Designing an antibody against a translation elongation factor-like protein

The target is a translation elongation factor-like protein, or possibly one domain of it.

Target sequence: MPQLEKVGEVTHYYTRIGVAVVRVTAPLRVGDRIAIKGHTTSFEQTVESMQIEHEAIEEAKPGDLIGLKVVDRVREGDIVYKVVE

Its modelled site consists of strands (Thr11 to Tyr14, Val19, Val21, Ser49, Gln51, Leu65 to Gly67 and Lys69) and loops (Thr15 to Ile17 and Glu53 to Ala56). The binder is an antibody Fv.

Starting design: VH: EVQLLESGGGLVQPGGSLRLSCAASGFTLSRYDMAWVRQAPGKGLEWVSLLLALNGSMYYADSVKGRFTISRDNSKNTLFLQMNRLRVEDTAVYFCVRIKFSDSFHFDLWGRGTLVTVSS VL: DIQMTQSPSTLSASVGDRVTMTCRASQTISTYLAWYQQKPGKAPKLLIYQASTLQSGIPSRFSGSGSGTEFTLTISSLQPDDVATYYCQQTDDPFTFGLGTKVEIK

Folding the sequences together gives this model.
């Protein structure tokens, strides 16, 4: 079974744009496989892109607030996990 | 030092087309979310379109969907709004806007605007 | 769309007065609200975002408060330079502006 490492928490979701605001708690990179889980949320995706402030970034660090494009609906309080094999 | 400058406005008949340009200086346009906002003479502000830096996704107000297209040319550091099938109701000053994302979208840099008049 | 209602539509006050204007959303938008100042013939200028965060370079006499559906912009001591129209904007469900409050000096 894959191992899940918490890397962030969803603080907001822009429904019509499909962007989650994520507070990052561990390193996260473009290309990582992630799982987003909550009461009504359970799906996996690859991190295709992230942004902080005014630019796209390749790596997010603990403490960052990032914009993350998500493939399905998320909700505030959902947890973002890195899928580690 | 950082600025946005719109151009391409003018007088056009209903059903016509115009292409607005927005030249950015002092920053790299492709690194920011960008928007168009319009203001009819003597009226309030209306958001028109959004281009996300993340992946180039494009969003439109219902009033312009299917008629307007937002785009950019990174080699020229320029944002565009292609406006087709123009209506009298599209008459407005059109502002190019840079959006700074931290914990929300906020429209921190505005161009001076360009006037589009749609009239027979 | 989320409707934004501003009041009053016009406000007259004297230099030095405390000025308060309101903005109401048709549904909760948490704190996803911004305030703009626009002078005639000029582009809008961002004053406040996230309901209460002052934009860099904006005088401290401007402040914002509120959450949910009701929000307030306050100018603690009105100056001549503050004659303008003020717009609120919700930023939760792509972007709707209020119709503005025009501030005038008596």
């Amino acid at each position: 079974m894959p191992q899940l490492e918490k890397v962030g928490e969803v603080t907001h979701y822009y429904t019509r744009i499909g962007v989650a605001v994520v507070r990052v708690t561990a390193p996260l990179r473009v290309g990582d496989r992630i799982a987003i889980k909550g009461h009504t949320t359970s799906f996996e995706q690859t991190v295709e892109s992230m942004q902080i402030e005014h630019e796209a970034i390749e790596e997010a660090k603990p403490g960052d607030l990032i914009g993350l494009k998500v493939v399905d609906r998320v909700r505030e309080g959902d947890i973002v996990y890195k899928v580690v094999e | 030092e950082v600025q946005l400058l719109e151009s391409g406005g003018g007088l056009v008949q209903p059903g016509g087309s115009l292409r607005l340009s927005c030249a950015a200086s002092g920053f790299t346009l492709s690194r920011y979310d960008m928007a168009w906002v319009r203001q009819a003479p003597g009226k309030g502000l209306e958001w028109v379109s959004l281009l996300l830096a993340l992946n180039g996704s494009m969003y439109y107000a219902d009033s312009v969907k299917g008629r307007f297209t937002i785009s950019r040319d990174n080699s020229k550091n320029t944002l565009f709004l292609q406006m087709n099938r123009l209506r009298v109701e599209d008459t407005a000053v059109y502002f190019c806007v840079r959006i700074k994302f931290s914990d929300s979208f906020h429209f921190d840099l505005w161009g001076r605007g360009t006037l589009v008049t749609v009239s027979s | 769309d989320i409707q934004m209602t501003q009041s009053p539509s016009t406000l007259s006050a004297s230099v030095g007065d405390r000025v308060t204007m309101t903005c109401r959303a048709s549904q909760t938008i948490s704190t996803y609200l911004a305030w703009y100042q626009q002078k005639p013939g000029k582009a809008p200028k961002l004053l406040i975002y996230q309901a209460s965060t002052l934009q860099s370079g904006i005088p401290s006499r401007f402040s914002g408060s509120g959450s949910g559906t009701e929000f307030t912009l306050t100018i603690s001591s009105l100056q001549p330079d503050d004659v303008a129209t003020y717009y609120c904007q919700q930023t939760d469900d792509p972007f709707t502006f209020g119709l503005g409050t025009k501030v005038e000096i008596k």

Binder residues are marked HC (heavy chain) or LC (light chain), and unmarked residues are the target's. Numbering runs sequentially along each chain. Every structure and effect here comes from computational prediction, and none is measured.

The first mutant, HC Tyr32 to Ser, HC Leu54 to Gly and LC Asp92 to Tyr, is predicted to improve binding. The starting design has no reliable placement on the target, but this one does. HC Ser32 in CDR-H1 hydrogen bonds to the His54 backbone, and HC Gly54 in CDR-H2 grazes Ala56. LC Tyr92 in CDR-L3 rests against His12 and hydrogen bonds to it through its own backbone. The credit cannot be divided here, and all three mutations pass into the current lead.

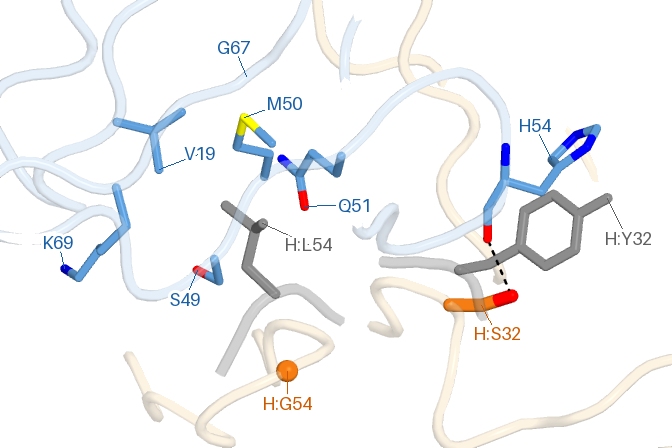
HC Leu54 to Gly and HC Tyr32 to Ser near Ser49, Gln51 and His54, with old side chains gray, new ones orange and target residues blue. The close-ups each come from a single predicted structure, whose polar contacts are dashed; the text counts only contacts that most of the models share.

Note on HC Asp33 to Thr with HC Phe101 to Leu: predicted binding goes up. Threonine keeps the hydrogen bond to Gln51 without aspartate's charge. In CDR-H3, HC Phe101 lies against Val21, Gln51, Ile66 and Gly67, whereas leucine meets Tyr14, Val19 and Gln51. Both form a backbone-to-backbone bond with Glu53. HC Leu52 also gains Val19, so the nonpolar surfaces may fit together better. Both mutations join the current lead.

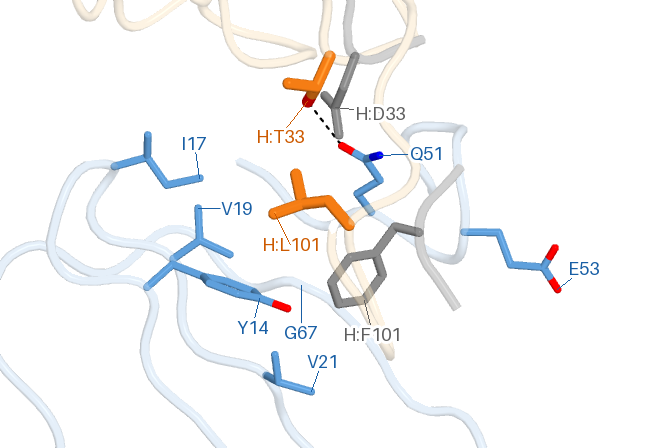
HC Phe101 to Leu and HC Asp33 to Thr, with Tyr14, Val19, Val21, Gln51 and Glu53.

According to the prediction, the LC Asp93 to Tyr mutant binds the target worse than the current lead. Aspartate hydrogen bonds to Thr15 and the Arg16 backbone and lies against Arg16, while tyrosine only brushes Thr15. HC Leu52 gains Ile17, but HC Tyr59 loses its bond to Lys69. Those lost polar contacts plausibly explain the drop, and aspartate stays.

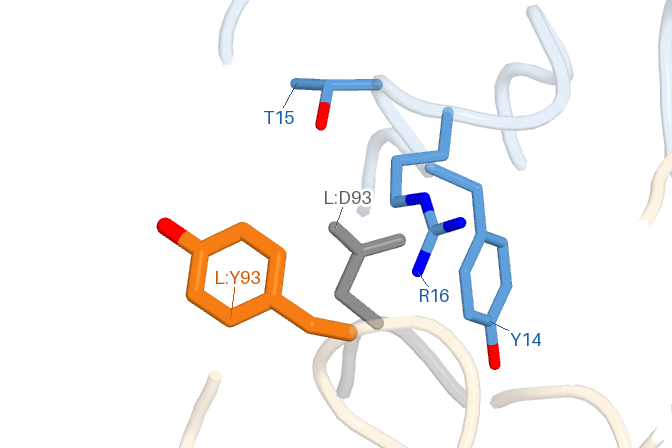
LC Asp93 to Tyr beside Tyr14, Thr15 and Arg16.

HC Ile99 to Leu is predicted to improve binding greatly. The contacts do not explain why: isoleucine makes a backbone hydrogen bond to Gln51, while leucine only skims Gln51, Glu53 and His54. Leucine branches farther from the backbone, which might let CDR-H3 take a more favorable shape. This mutant becomes the current lead.

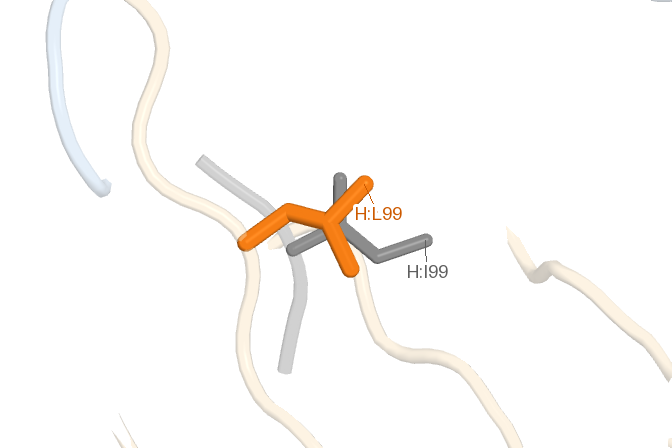
HC Ile99 to Leu, with no target residue close enough to be drawn.

Note on HC Arg31 to Lys with LC Thr91 to Val: predicted binding goes down. HC Arg31 forms a salt bridge with Glu55 and bonds to the Ala56 backbone. Lysine still touches Glu55 and keeps the backbone-to-backbone bond with Ala56, but loses the salt bridge and the additional Ala56 bond. LC Val91 preserves threonine's backbone bond to Tyr14. The visible losses are thus on the heavy chain, and neither mutation is kept.

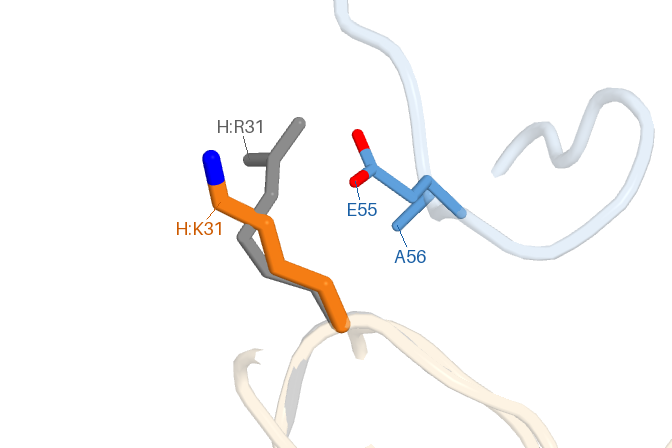
HC Arg31 to Lys beside Glu55 and Ala56.

According to the prediction, HC Arg31 to Lys alone also binds worse than the current lead. Only its backbone-to-backbone bond with Ala56 survives, although LC Asp93 gains contact with Thr15. Positive charge is apparently not enough here. Arginine's broad guanidinium group can donate hydrogen bonds in several directions, and it remains in place.

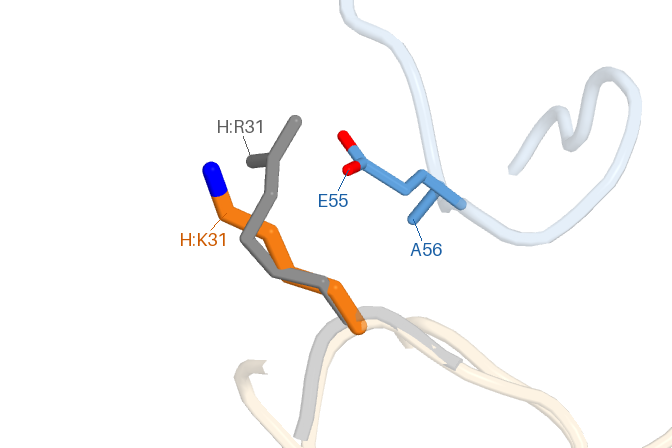
The single mutation HC Arg31 to Lys, with Glu55 and Ala56.

HC Gly54 to Leu with HC Lys100 to Met is expected to impair binding. Where glycine hardly reaches the target, leucine covers Val19, Ser49, Met50, Gln51 and Gly67 and makes a backbone bond to Ser49. Methionine lies against Glu53 and His54, as lysine does. Elsewhere, HC Asn55 takes over from HC Leu52 at Lys69, and HC Arg98 and HC Asp108 lose their hydrogen bonds to His54. This suggests a shifted fit, and the pair is dropped.

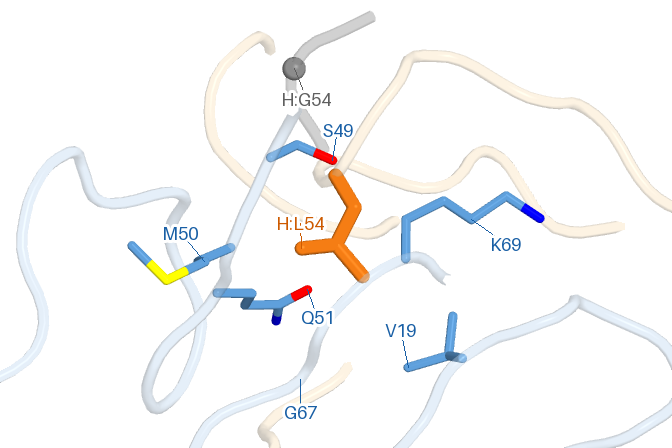
HC Gly54 to Leu near Val19, Ser49, Gln51 and Lys69, with the old binder laid onto the new pose.

Note on HC Leu50 to Arg, HC Tyr59 to Val and HC Leu99 to Val: predicted binding falls sharply. No dependable pose remains. In the current lead, HC Leu50 grazes Ile17, while HC Tyr59 lies against Arg16 and Ile17 and hydrogen bonds to Lys69 and the Ile17 backbone. Valine lacks tyrosine's reach and hydroxyl, arginine puts charge near a nonpolar residue, and HC Val99 branches close to the backbone. Any of these could contribute, and none is kept.

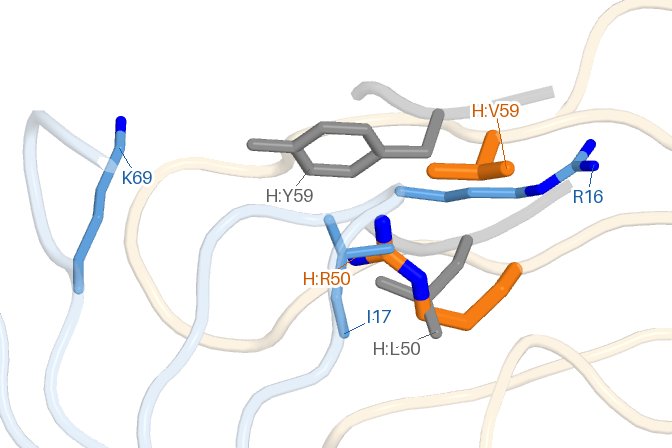
HC Tyr59 to Val and HC Leu50 to Arg, with Arg16, Ile17 and Lys69.

According to the prediction, the mutant with HC Phe105 to Tyr, LC Tyr92 to Ile and LC Asp93 to Gly binds far worse than the current lead. HC Tyr105 keeps phenylalanine's contacts with Tyr14, Ile17 and Gln51, adding Val19 and a hydrogen bond to Gln51. LC Ile92 retains both His12 interactions. LC Asp93 by now only brushes Tyr14, Thr15 and Arg16, and glycine brushes just Tyr14. These contacts do not account for so large a loss. The current lead stands.

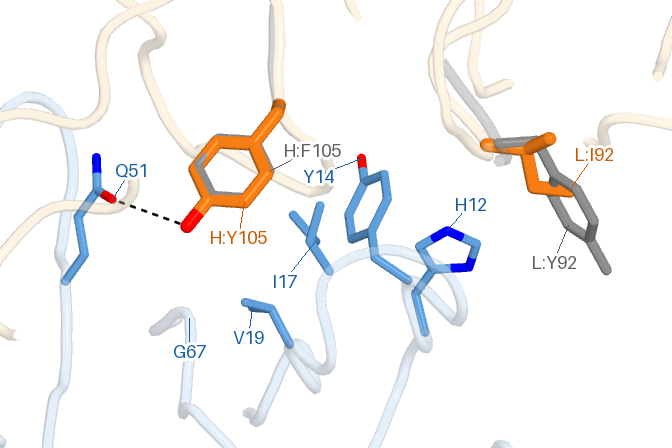
HC Phe105 to Tyr and LC Tyr92 to Ile, with His12, Tyr14, Ile17, Val19 and Gln51.

HC Gly54 to Leu on its own is predicted to impair binding. Leucine again spreads over Val19, Ser49 to Gln51 and Gly67, with a backbone bond to Ser49, while HC Asn55 gains Lys69 and HC Asp108 settles against His54. More contact is therefore no guarantee of a better design. Glycine may allow a CDR-H2 turn or a close approach that leucine hinders, and it is retained.

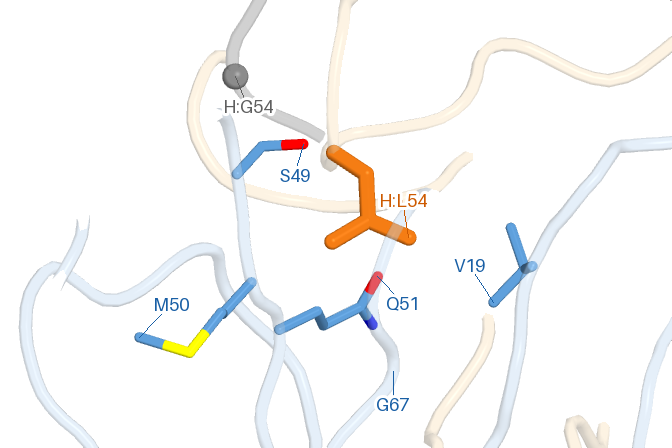
HC Gly54 to Leu by Val19, Ser49, Met50 and Gln51, with the old binder laid onto the new pose.

Note on HC Ser32 to Gly with HC Ser57 to Asn: predicted binding stays about the same. Glycine gives up serine's hydrogen bond to the His54 backbone, and either residue at HC 57 only skims Lys69. That bond seems dispensable, at least in this pairing. The current lead is unchanged.

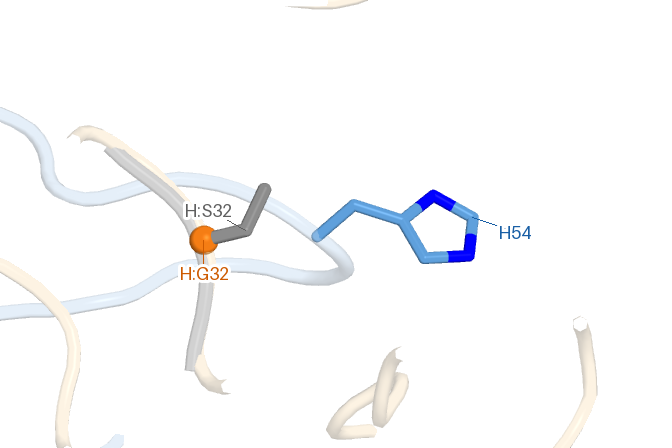
HC Ser32 to Gly beside His54.

According to the prediction, the mutant with HC Tyr59 to Gln and LC Asp93 to Trp binds far worse than the current lead. Glutamine still lies against Arg16 and Ile17, but trades tyrosine's bonds to Ile17 and Lys69 for one to the Arg16 backbone. Tryptophan replaces aspartate's glancing contacts with packing against Tyr14, Thr15 and Ile17 and a bond to the Thr15 backbone. HC Phe105 loses Ile17, perhaps crowded out by the large ring. Either mutation could be responsible, and both are discarded.

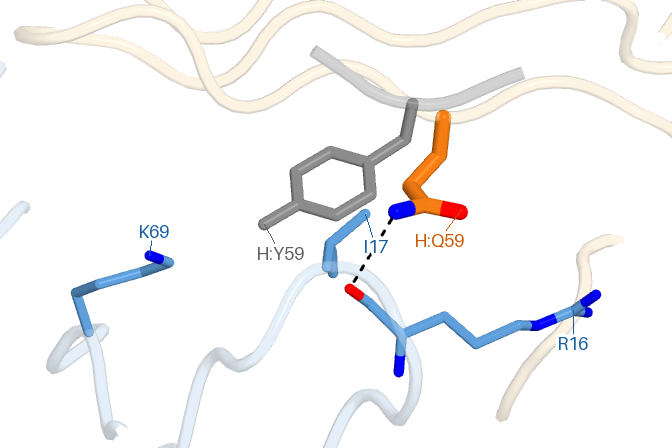
HC Tyr59 to Gln, with Arg16, Ile17 and Lys69.

HC Gly54 to Ser, HC Leu101 to Trp and HC Asp108 to Glu together are expected to impair binding severely. The model finds no convincing placement. In the current lead, HC Leu101 sits against Ile66 and pairs its backbone with Glu53, and HC Asp108 hydrogen bonds to His54. All three replacements are larger, so crowding is plausible, though its source cannot be singled out. None is carried forward.

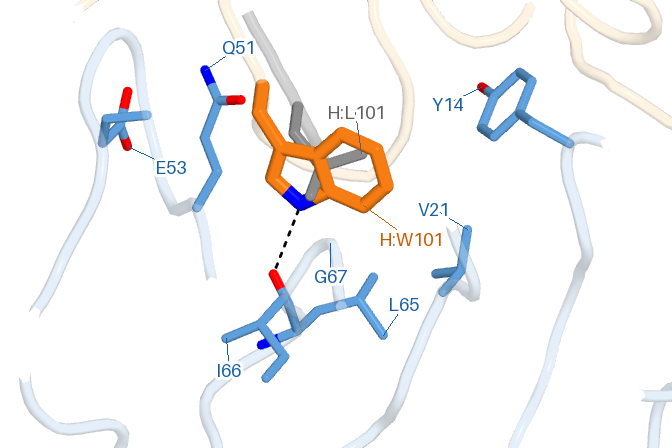
HC Leu101 to Trp among Tyr14, Val21, Glu53, Leu65 and Ile66.

Note on HC Arg31 to Leu, HC Leu101 to Lys and LC Pro94 to Trp: predicted binding drops steeply. Again there is no trustworthy pose. Leucine cannot form a salt bridge with Glu55, lysine brings charge to a nonpolar contact with Ile66, and tryptophan adds bulk where proline fits against Tyr14 and Arg16. Their separate costs are unknown, and the current lead stays.

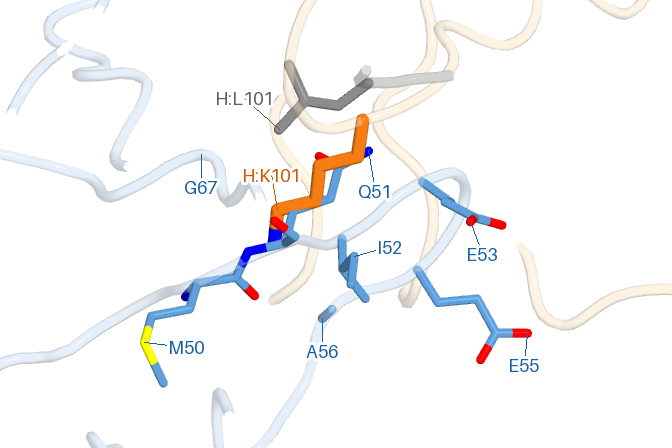
HC Leu101 to Lys near Gln51, Glu53 and Gly67, with the mutant laid onto the earlier design's pose.

According to the prediction, the mutant with HC Met58 to Ala, HC Asp103 to Gly and LC Pro94 to Leu binds about as well as the current lead. HC 58 has no consistent target contact either way. HC Gly103 loosens aspartate's contact with Leu65, and LC Leu94 keeps Arg16 while exchanging Tyr14 for Ile17. HC Ser102 gains a hydrogen bond to Glu53, and LC Asp93 a salt bridge and backbone bond to Arg16. Gains and losses may cancel, and the mutations are not adopted.

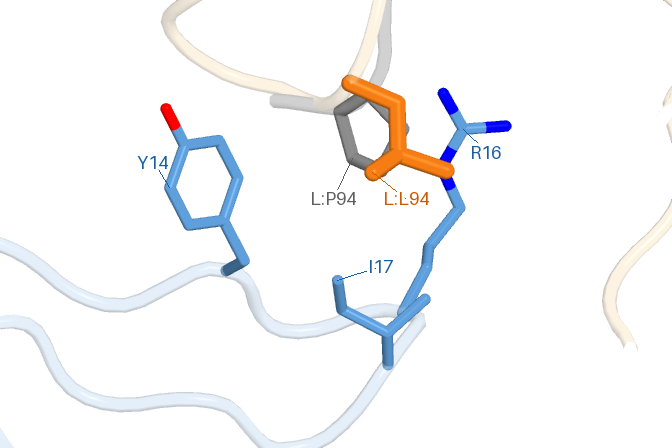
LC Pro94 to Leu, with Tyr14, Arg16 and Ile17.

HC Ser32 to Glu, HC Leu99 to Ile and LC Tyr32 to Phe together are predicted to impair binding greatly. No reliable pose emerges. Glutamate puts a longer, charged side chain where serine meets the His54 backbone, and phenylalanine removes the hydroxyl from a CDR-L1 ring lying against His12. Isoleucine reverses an earlier large predicted gain, making it a suspect, though it is not isolated here. All three are dropped.

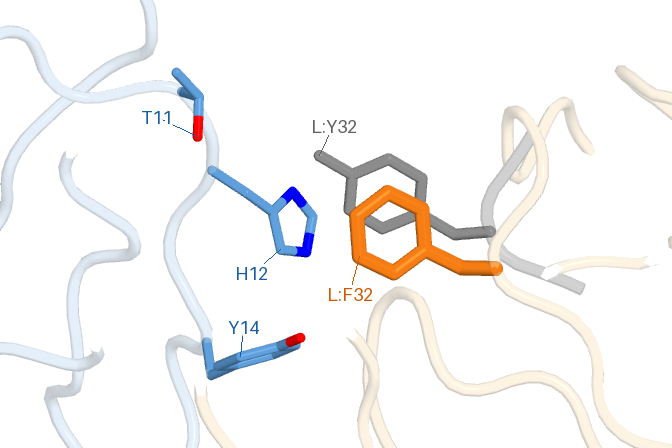
LC Tyr32 to Phe beside Thr11, His12 and Tyr14.

The best design overall carries HC Tyr32 to Ser, HC Asp33 to Thr, HC Leu54 to Gly, HC Ile99 to Leu, HC Phe101 to Leu and LC Asp92 to Tyr. It is predicted to bind far better than the start, with moderate confidence in its interface.

Final design: VH: EVQLLESGGGLVQPGGSLRLSCAASGFTLSRSTMAWVRQAPGKGLEWVSLLLAGNGSMYYADSVKGRFTISRDNSKNTLFLQMNRLRVEDTAVYFCVRLKLSDSFHFDLWGRGTLVTVSS VL: DIQMTQSPSTLSASVGDRVTMTCRASQTISTYLAWYQQKPGKAPKLLIYQASTLQSGIPSRFSGSGSGTEFTLTISSLQPDDVATYYCQQTYDPFTFGLGTKVEIK

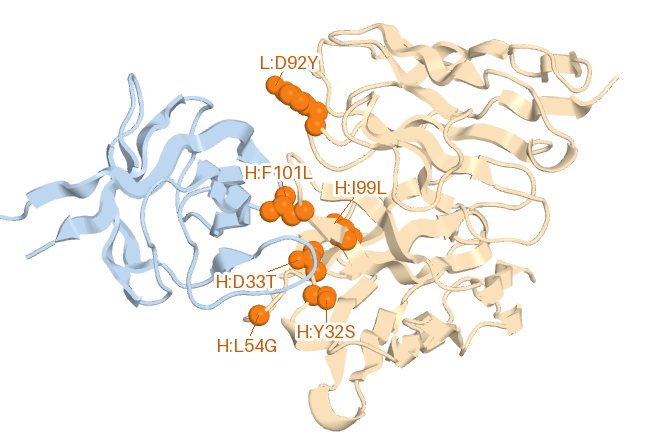
The whole final complex, with the target pale blue, the binder pale orange and side chains that differ from the start as orange spheres.

The predictions favor a binder that holds both loops and the strands between them. On one side, HC Arg31 pairs with Glu55, HC Arg98 and HC Asp108 bond to His54, HC Leu101 meets the Glu53 backbone, and HC Thr33 bonds to Gln51. On the other, HC Tyr59, HC Phe105 and LC Tyr92 set aromatic rings against the stretch from His12 to Ile17, supported by backbone hydrogen bonds.

Single mutations give the firmest guidance: the predictions favor arginine over lysine at HC 31, glycine over leucine at HC 54, leucine over isoleucine at HC 99 and aspartate over tyrosine at LC 93. Combined mutations more tentatively favor a small residue at HC 32, tyrosine at HC 59 and a medium-sized nonpolar side chain at HC 101. They argue against new bulk or charge at HC 101, and against enlarging a side chain simply to touch more of the target.